The target was a heavy-metal-associated domain-containing protein from an Acidobacteriota bacterium, possibly just one domain of it: MNRKPAVITAALLIAVSPAVGEQGKKADPAAPAAATLQLTQCALKVGGMTCSACEENVQKGLLKVDGVKSAKADAKTGEVVVKYDSKKTTPEKIVAAFNQSSTGYRAEVPKPKGQ

The starting binder was an antibody Fv, numbered sequentially along each chain: VH: EVQLLQSGAELVRPGALVKLSCKASGFTSSINGIHWVKQRPEQGLEWFGWINIGTDDTIYDPKFQGKASITADTSSNTAYLQLSSLTSEDTAVYYCAGQDDKRLTMDYWGQGTSVTVSS VL: DVLMTQTPLSLPVSLGDQASISCRSSQSLLSPSGNNYLEWYLQKPGQSPKLLIYKASNRHSGVPDRFSGSGSGTDFTLKISRVEAEDLGVYYCFQKFGPFLTFGGGTKLEIK

In silico complex, binder last:
Amino acid sequence: MNRKPAVITAALLIAVSPAVGEQGKKADPAAPAAATLQLTQCALKVGGMTCSACEENVQKGLLKVDGVKSAKADAKTGEVVVKYDSKKTTPEKIVAAFNQSSTGYRAEVPKPKGQ
Amino acid sequence: EVQLLQSGAELVRPGALVKLSCKASGFTSSINGIHWVKQRPEQGLEWFGWINIGTDDTIYDPKFQGKASITADTSSNTAYLQLSSLTSEDTAVYYCAGQDDKRLTMDYWGQGTSVTVSS
Amino acid sequence: DVLMTQTPLSLPVSLGDQASISCRSSQSLLSPSGNNYLEWYLQKPGQSPKLLIYKASNRHSGVPDRFSGSGSGTDFTLKISRVEAEDLGVYYCFQKFGPFLTFGGGTKLEIK
């Protein structure tokens, strides 16, 4: 059986392919600022949620804060779980912005237990 | 089923302080909070406050700030309403109402406590 | 505060009549999810209030189907299709939109 791999010509094919592929891939820089959205989660405390509409209004108010991507409020516990872009904001900035909003609710970052 | 039992009638002088109780029994895990509602003689219902039983968070109607103080003792399943500096305007029946933890509606009502402020 | 205005203040009826009670709020009670957070309560003579309707149109457990709620935003209606003697009392609308909660002034349903 002749096992002489003329596959060595594969090196010539690779040389041609890289040149074309690299030129085609040198298109405009892709959106570098959004390489991947890095979502971080925190829990906030919000008082005064006496009703289901209260949960919805708190969630809507938090979603208006820059960098906040989701908010899930629970009136039973007073806790709101927030997912945010940690490159844009922090829990403390979220609370500051939310507390200046027109919702009438106040949020706080919970103190660490035992600290 | 949840039942709310309120403390007995109060007859007091102006300037006094009273503390009313509202004891929950039955399936109390289905309640997340207690509302307080005032009804003056031959008048309508007036909501004035709420407490979250799990967190002790409270909210008061602004007209009742400084008049009403709401607390709860989870170990006894009892909410309390304290009324201070009583006047004739405080003569009313005071209801407690338990909020269902799923619908967040006032599903369970106490029988009311009559408070009479008389000179 | 959200002001809640009920009309009429008194509604005399004959048994078997249809009754209609109006409630208007000073602000919309329509939530972001499309729910109207308006409740109806009945206080019968000498009794504590009882929940009848929540989210504008949902009957609470055990409430007869002759009671129906409707409306959206700021205008709401409670209808009783055939008034019975056990329906007599004072009806209150209640906004559960928050953060402070408010009853309407009440509508007394009575036999004429």
């Amino acid at each position: 059986m002749n096992r002489k791999p003329a596959v060595i010509t594969a090196a010539l094919l690779i040389a041609v392919s890289p040149a074309v592929g690299e030129q085609g891939k040198k298109a405009d820089p892709a959106a570098p600022a959004a390489a991947t959205l890095q979502l971080t989660q925190c829990a906030l405390k919000v008082g005064g949620m006496t009703c289901s509409a209260c949960e919805e209004n708190v969630q809507k108010g938090l979603l208006k804060v820059d960098g906040v991507k989701s908010a899930k409020a629970d009136a039973k516990t007073g806790e709101v779980v927030v997912k945010y872009d940690s490159k844009k904001t922090t829990p403390e900035k979220i609370v500051a912005a939310f507390n200046q909003s027109s919702t009438g609710y106040r949020a706080e970052v919970p103190k660490p237990k035992g600290q | 089923e949840v039942q709310l039992l309120q403390s007995g009638a109060e007859l007091v002088r102006p300037g006094a302080l009273v503390k009313l109780s509202c004891k929950a029994s039955g399936f109390t895990s289905s309640i997340n909070g207690i509302h307080w509602v005032k009804q003056r003689p031959e008048q309508g219902l007036e909501w004035f406050g709420w407490i979250n039983i799990g967190t002790d968070d409270t909210i008061y109607d602004p007209k009742f700030q400084g008049k009403a103080s709401i607390t709860a003792d989870t170990s006894s399943n009892t909410a309390y309403l304290q009324l201070s500096s009583l006047t004739s305007e405080d003569t009313a029946v005071y209801y407690c109402a338990g909020q269902d933890d799923k619908r967040l509606t006032m599903d369970y009502w106490g029988q009311g406590t009559s408070v009479t402020v008389s000179s | 505060d959200v002001l809640m205005t009920q009309t009429p203040l008194s509604l005399p009826v004959s048994l078997g009549d249809q009754a209609s009670i109006s409630c208007r709020s000073s602000q919309s009670l329509l939530s972001p999810s499309g729910n109207n957070y308006l409740e109806w309560y009945l206080q019968k003579p000498g009794q504590s209030p009882k929940l009848l309707i929540y989210k504008a149109s949902n009957r609470h457990s055990g409430v007869p189907d002759r009671f129906s709620g409707s409306g959206s935003g700021t205008d709401f209606t409670l209808k009783i299709s055939r008034v019975e003697a056990e329906d007599l009392g004072v009806y209150y609308c209640f906004q559960k939109f928050g953060p402070f909660l408010t009853f309407g002034g009440g509508t007394k349903l009575e036999i004429k």

The site on the target comprised a loop from G48 to C51, the helix that follows it (S52 to K60), a second loop from A75 to T77, and nearby G47 and Y105. The heavy chain mainly covered the two loops, and the light chain faced the helix. Each trial was compared with the parent sequence, meaning the best design up to that point. All structures and binding effects came from computation rather than experiment.

## Trial 1: light-chain 32 and 101

Light-chain P32->H + L101->D was predicted to diminish binding greatly. In CDR-L1, P32 had rested against target E56 and K60, while L101 in CDR-L3 only grazed target T50. The mutant could not be placed reliably on the target, so its contacts were unknown. Losing proline's rigidity or putting a charge near the interface could each have been responsible.

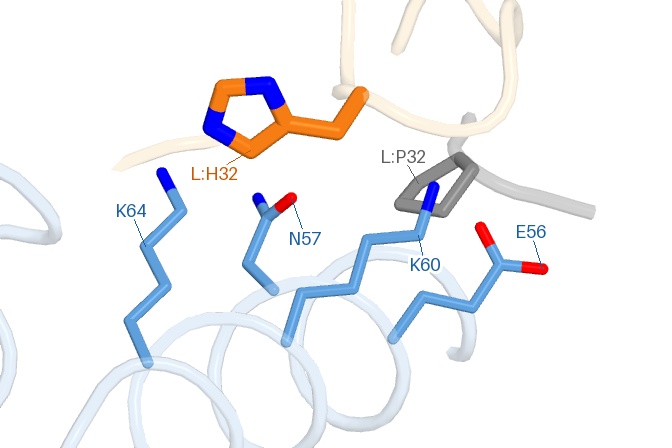
Light-chain P32->H near target E56, N57 and K60, with the old side chain in gray, the new one in orange and target residues in blue. In every panel, a dashed line is a polar contact in that particular model; the discussion ignores those that don't recur across predictions.

## Trial 2: light-chain 97

Light-chain F97->V left predicted binding about the same. The phenylalanine in CDR-L3 had touched A53 and N57 on the target helix, and valine reached only A53. Heavy-chain D101 also lost its packing against target K76. The large ring appeared dispensable, but the parent sequence was retained.

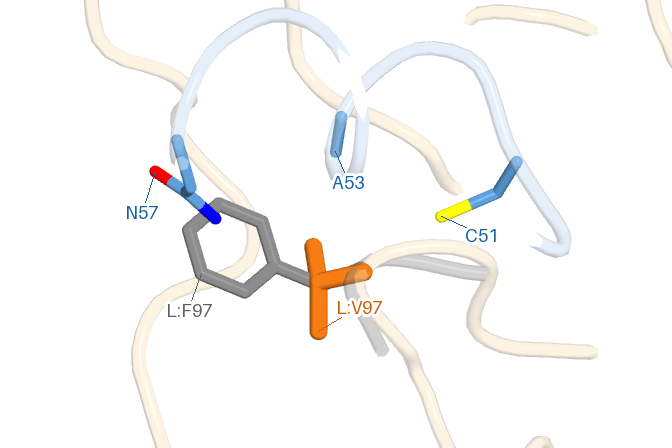
Light-chain F97->V beside target C51, A53 and N57.

## Trial 3: light-chain 33

No appreciable change in binding was predicted for light-chain S33->L, and it was not kept. Serine had hydrogen-bonded to target E56 through both backbone and side chain. Leucine preserved the backbone bond and lay against the glutamate, while light-chain N35 supplied a new hydrogen bond to E56, perhaps compensating for the missing hydroxyl.

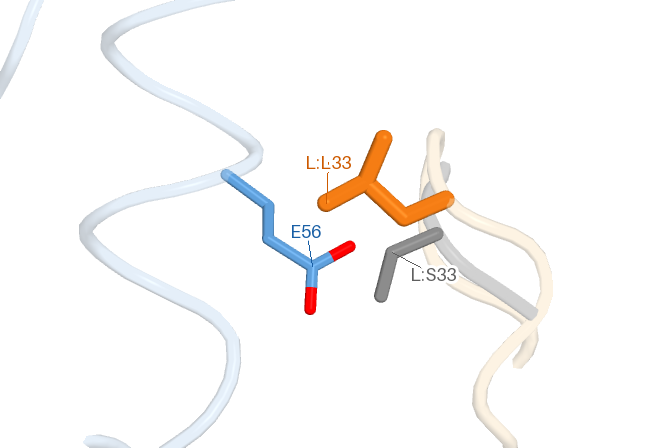
Light-chain S33->L beside target E56.

## Trial 4: heavy-chain 59 and light-chain 97

Heavy-chain I59->Y + light-chain F97->L was predicted to diminish binding. In CDR-H2, isoleucine had covered target G48 and T50, but tyrosine touched only G48. Neighboring heavy-chain D57 traded its contacts with target G47 and G48 for a salt bridge to K45. Light-chain L97 gave up A53 and N57 for a backbone hydrogen bond to target Y105. Since valine had been tolerated at 97, disturbance of CDR-H2 was a plausible cause, though unproven.

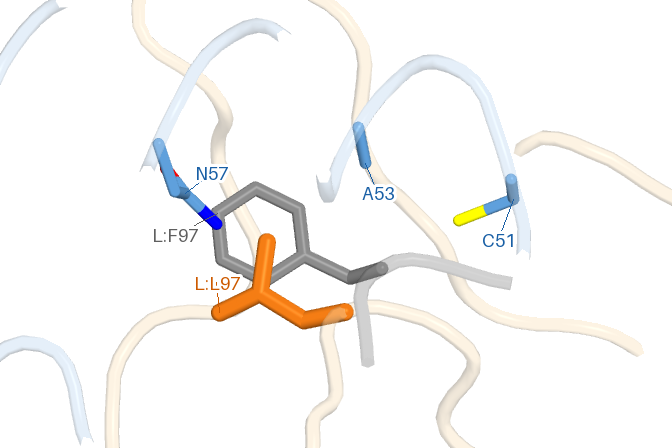
Light-chain F97->L near target C51, A53 and N57.

## Trial 5: heavy-chain 55 and 104

The pair heavy-chain T55->P + L104->D was also predicted to diminish binding. Proline in CDR-H2 added target K76 to threonine's contact with T77, but heavy-chain N52 lost its hydrogen bond to the K76 backbone. In CDR-H3, leucine had leaned on target S52, whereas aspartate touched C51 and hydrogen-bonded to the S52 backbone. The lost bond, or a new negative charge close to target E55, may have outweighed these gains.

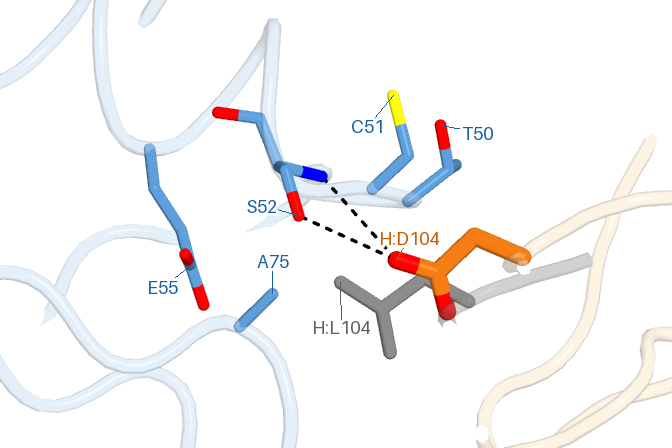
Heavy-chain L104->D near target C51, S52 and E55.

## Trial 6: heavy-chain 32

Heavy-chain N32->F was predicted to boost binding. Asparagine in CDR-H1 had touched only target K76, and phenylalanine extended the contact to A75. An aromatic ring probably suited the alanine methyl group and the hydrocarbon stem of the lysine, enough to offset heavy-chain D101 no longer lying against K76. This variant became the parent sequence.

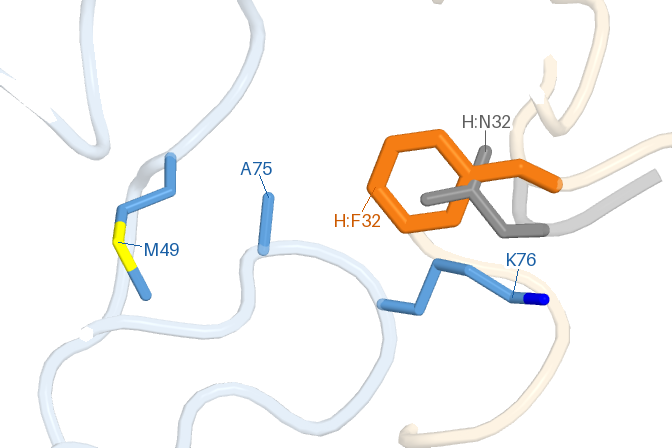
Heavy-chain N32->F beside target M49, A75 and K76.

## Trial 7: light-chain 97 and 101

A large drop in binding was predicted for light-chain F97->N + L101->Y. In the parent sequence, F97 met target A53 and N57, with a backbone hydrogen bond to the latter, and L101 lay just within reach of T50 and C51. No dependable complex emerged for the mutant. Both trials that replaced L101 had ended this way, suggesting a structural role for it, but each had included a second mutation.

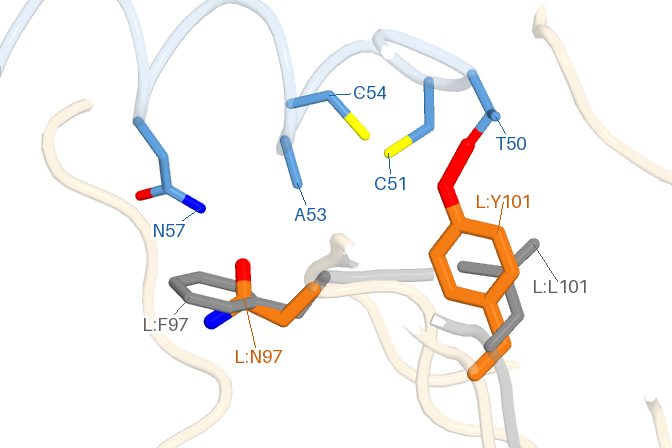
Light-chain F97->N + L101->Y near target T50, C51, A53 and N57.

## Trial 8: heavy-chain 104 and light-chain 31

Heavy-chain L104->Y + light-chain S31->L was predicted to boost binding. Tyrosine kept leucine's contacts with target C51 and S52, reached on to E55, A75 and K76, and hydrogen-bonded to E55. Its long ring and hydroxyl thus bridged the helix and the second loop. In CDR-L1, leucine exchanged serine's hydrogen bond to target E56 for packing across A53, E56 and N57, while light-chain P32, Y37 and F97 each lost a helix contact. The added coverage from either mutation could have explained the gain, and both entered the parent sequence.

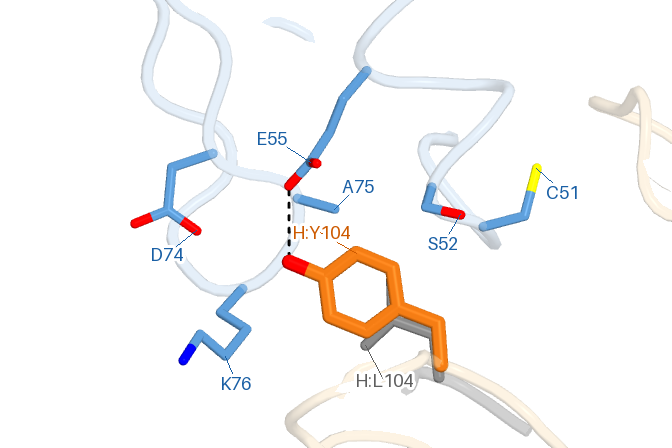
Heavy-chain L104->Y among target C51, S52, E55, A75 and K76.

## Trial 9: heavy-chain 104 and light-chain 55

Heavy-chain Y104->S + light-chain K55->H was predicted to diminish binding. Serine retained only target S52, forfeiting tyrosine's wider reach and its hydrogen bond to E55, although heavy-chain D101 gained a salt bridge to K76. Light-chain position 55 hardly met S52 with either side chain. The contacts therefore pointed to the missing tyrosine, though removing the lysine's charge might also have mattered.

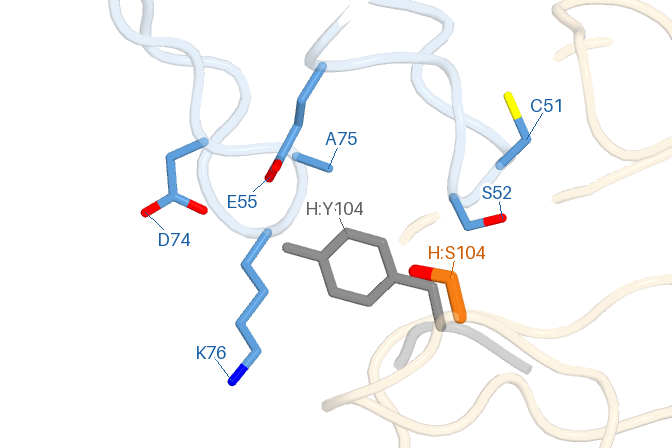
Heavy-chain Y104->S near target S52, E55, A75 and K76.

## Trial 10: heavy-chain 52 and light-chain 31

With heavy-chain N52->Q + light-chain L31->W, binding was predicted to diminish sharply. N52 had hydrogen-bonded to the backbone of target A75 and K76, and L31 had fitted against A53, E56 and N57. The mutant's position on the target was too uncertain to interpret. Glutamine's extra methylene could have misplaced the amide, or tryptophan could have crowded the helix.

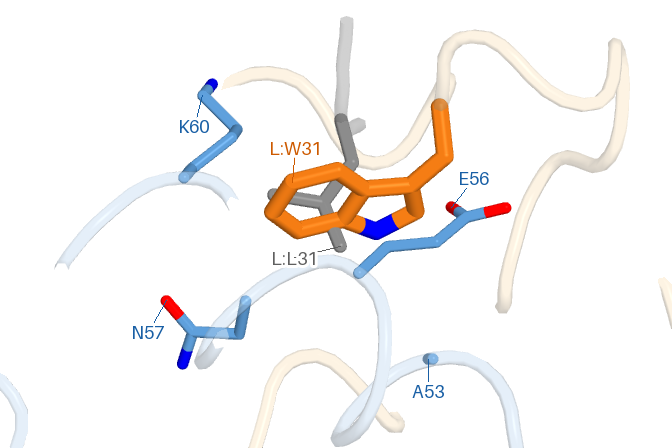
Light-chain L31->W near target A53, E56, N57 and K60.

## Trial 11: light-chain 37

Light-chain Y37->R alone was predicted to diminish binding greatly. This CDR-L1 tyrosine had lain against target S52 and A53 and hydrogen-bonded to E56. Arginine kept only A53 and formed no salt bridge, despite the nearby glutamates. Heavy-chain Y104 also lost target E55, and heavy-chain I59 lost T50, although a few new contacts arose elsewhere. The rigid ring and its precisely placed hydroxyl apparently helped seat the whole interface.

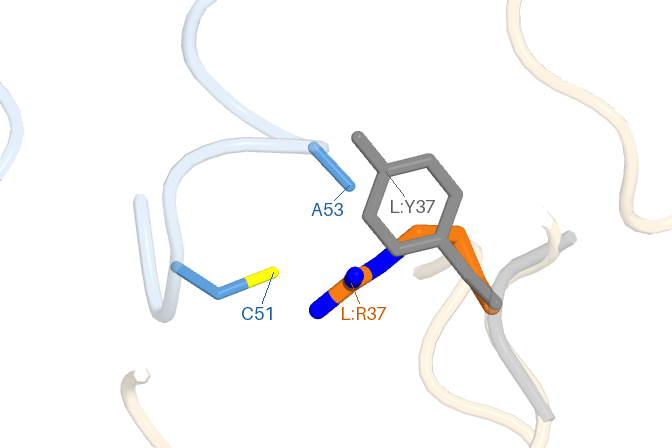
Light-chain Y37->R near target C51 and A53, with the old binder superimposed on the new pose.

## Trial 12: heavy-chain 54 and light-chain 97

Heavy-chain G54->N + light-chain F97->V was predicted to boost binding, and both mutations joined the parent sequence. Glycine in CDR-H2 had made no consistent contact, whereas asparagine hydrogen-bonded to the backbone of target K76. Heavy-chain Y104 gained a bond to K76 too. Valine touched target A53 in place of phenylalanine's contacts with N57, which light-chain L31 also lost. The earlier neutral result for F97->V suggested that asparagine drove the gain, but that test had used a different parent sequence.

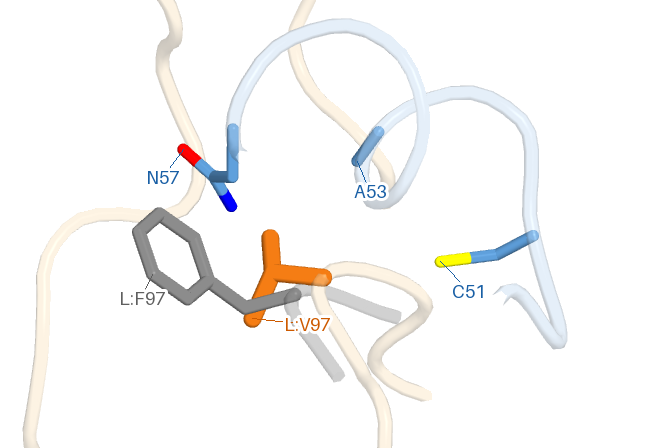
Light-chain F97->V beside target C51, A53 and N57.

## Trial 13: light-chain 60

Predicted binding was essentially unchanged by light-chain H60->A. Neither residue at this CDR-L2 position made lasting contact with the target, consistent with the lack of effect. The mutation was not carried forward.

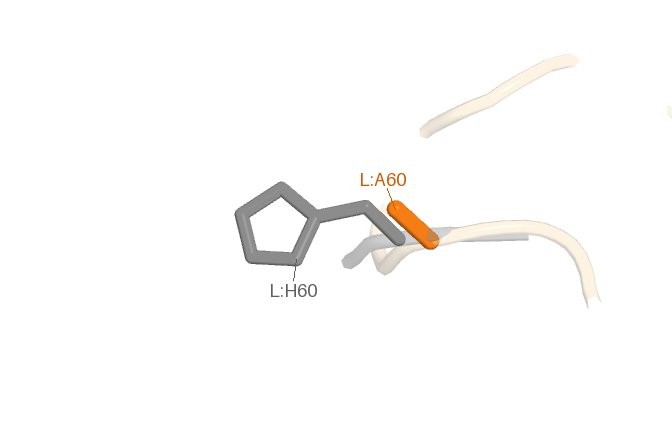
Light-chain H60->A, with no target residue close enough to be drawn.

## Trial 14: heavy-chain 50 and light-chain 99

Heavy-chain W50->S + light-chain P99->V was predicted to diminish binding severely. Tryptophan had covered target M49 and T50, while serine scarcely reached T50. Valine in CDR-L3 kept proline's contact with target Y105 and added G104, but lost the backbone hydrogen bond to T50. The antibody shifted, and heavy-chain I59 also parted from T50. Together, the mutations seemed to strip away the support around this threonine.

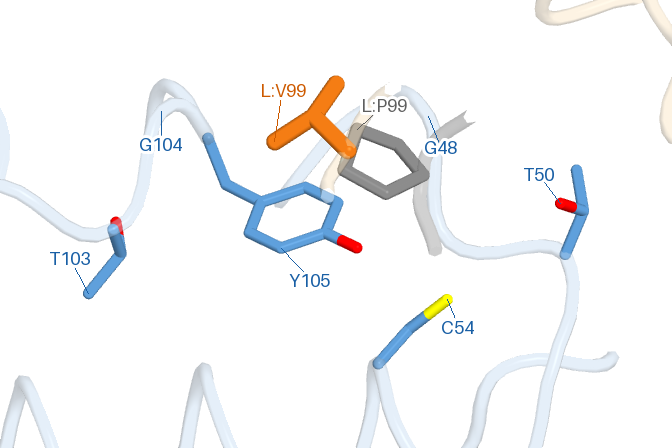
Light-chain P99->V near target T50, G104 and Y105.

## The final design

The best design came from trial 12 and carried heavy-chain N32->F + G54->N + L104->Y and light-chain S31->L + F97->V. It had a confidently modelled interface and was predicted to bind far better than the starting antibody.

Its sequences were: VH: EVQLLQSGAELVRPGALVKLSCKASGFTSSIFGIHWVKQRPEQGLEWFGWININTDDTIYDPKFQGKASITADTSSNTAYLQLSSLTSEDTAVYYCAGQDDKRYTMDYWGQGTSVTVSS VL: DVLMTQTPLSLPVSLGDQASISCRSSQSLLLPSGNNYLEWYLQKPGQSPKLLIYKASNRHSGVPDRFSGSGSGTDFTLKISRVEAEDLGVYYCFQKVGPFLTFGGGTKLEIK

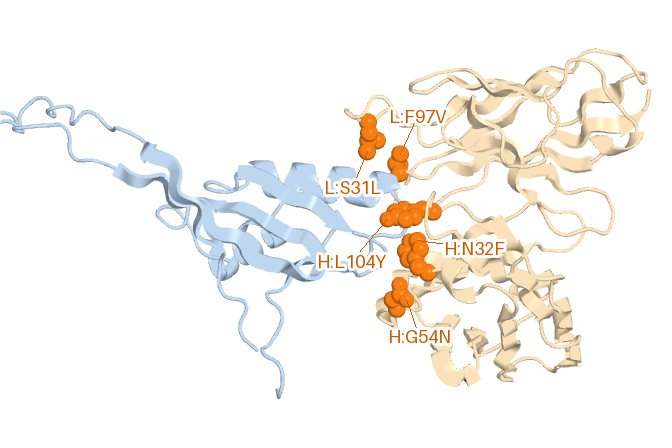
The final complex, with the target in pale blue, the binder in pale orange and side chains that differ from the start as orange spheres.

## What the target wants from a binder

At the target's A75–K76 loop, the predictions favored an aromatic ring at heavy-chain 32 and short amides at heavy-chain 52 and 54 to bond with the backbone. Tyrosine at heavy-chain 104 linked this loop to target E55. Around target G48–T50, they favored keeping heavy-chain W50, D57 and I59, along with light-chain P99.

Along the helix, the predictions favored light-chain Y37 bonding to target E56, with leucine at light-chain 31 and the original P32 alongside. Light-chain 33 accepted serine or leucine, and light-chain 97 accepted phenylalanine or valine.

The clearest thing to avoid was arginine at light-chain 37. Designs also fared worse with aspartate or serine at heavy-chain 104, tryptophan at light-chain 31, or replacement of heavy-chain W50, N52, T55 or I59 or light-chain P32, P99 or L101, though all of these were tested only in pairs. Overall, the predictions favored extending nonpolar coverage while preserving hydrogen bonds to the target's loop backbones and helix glutamates.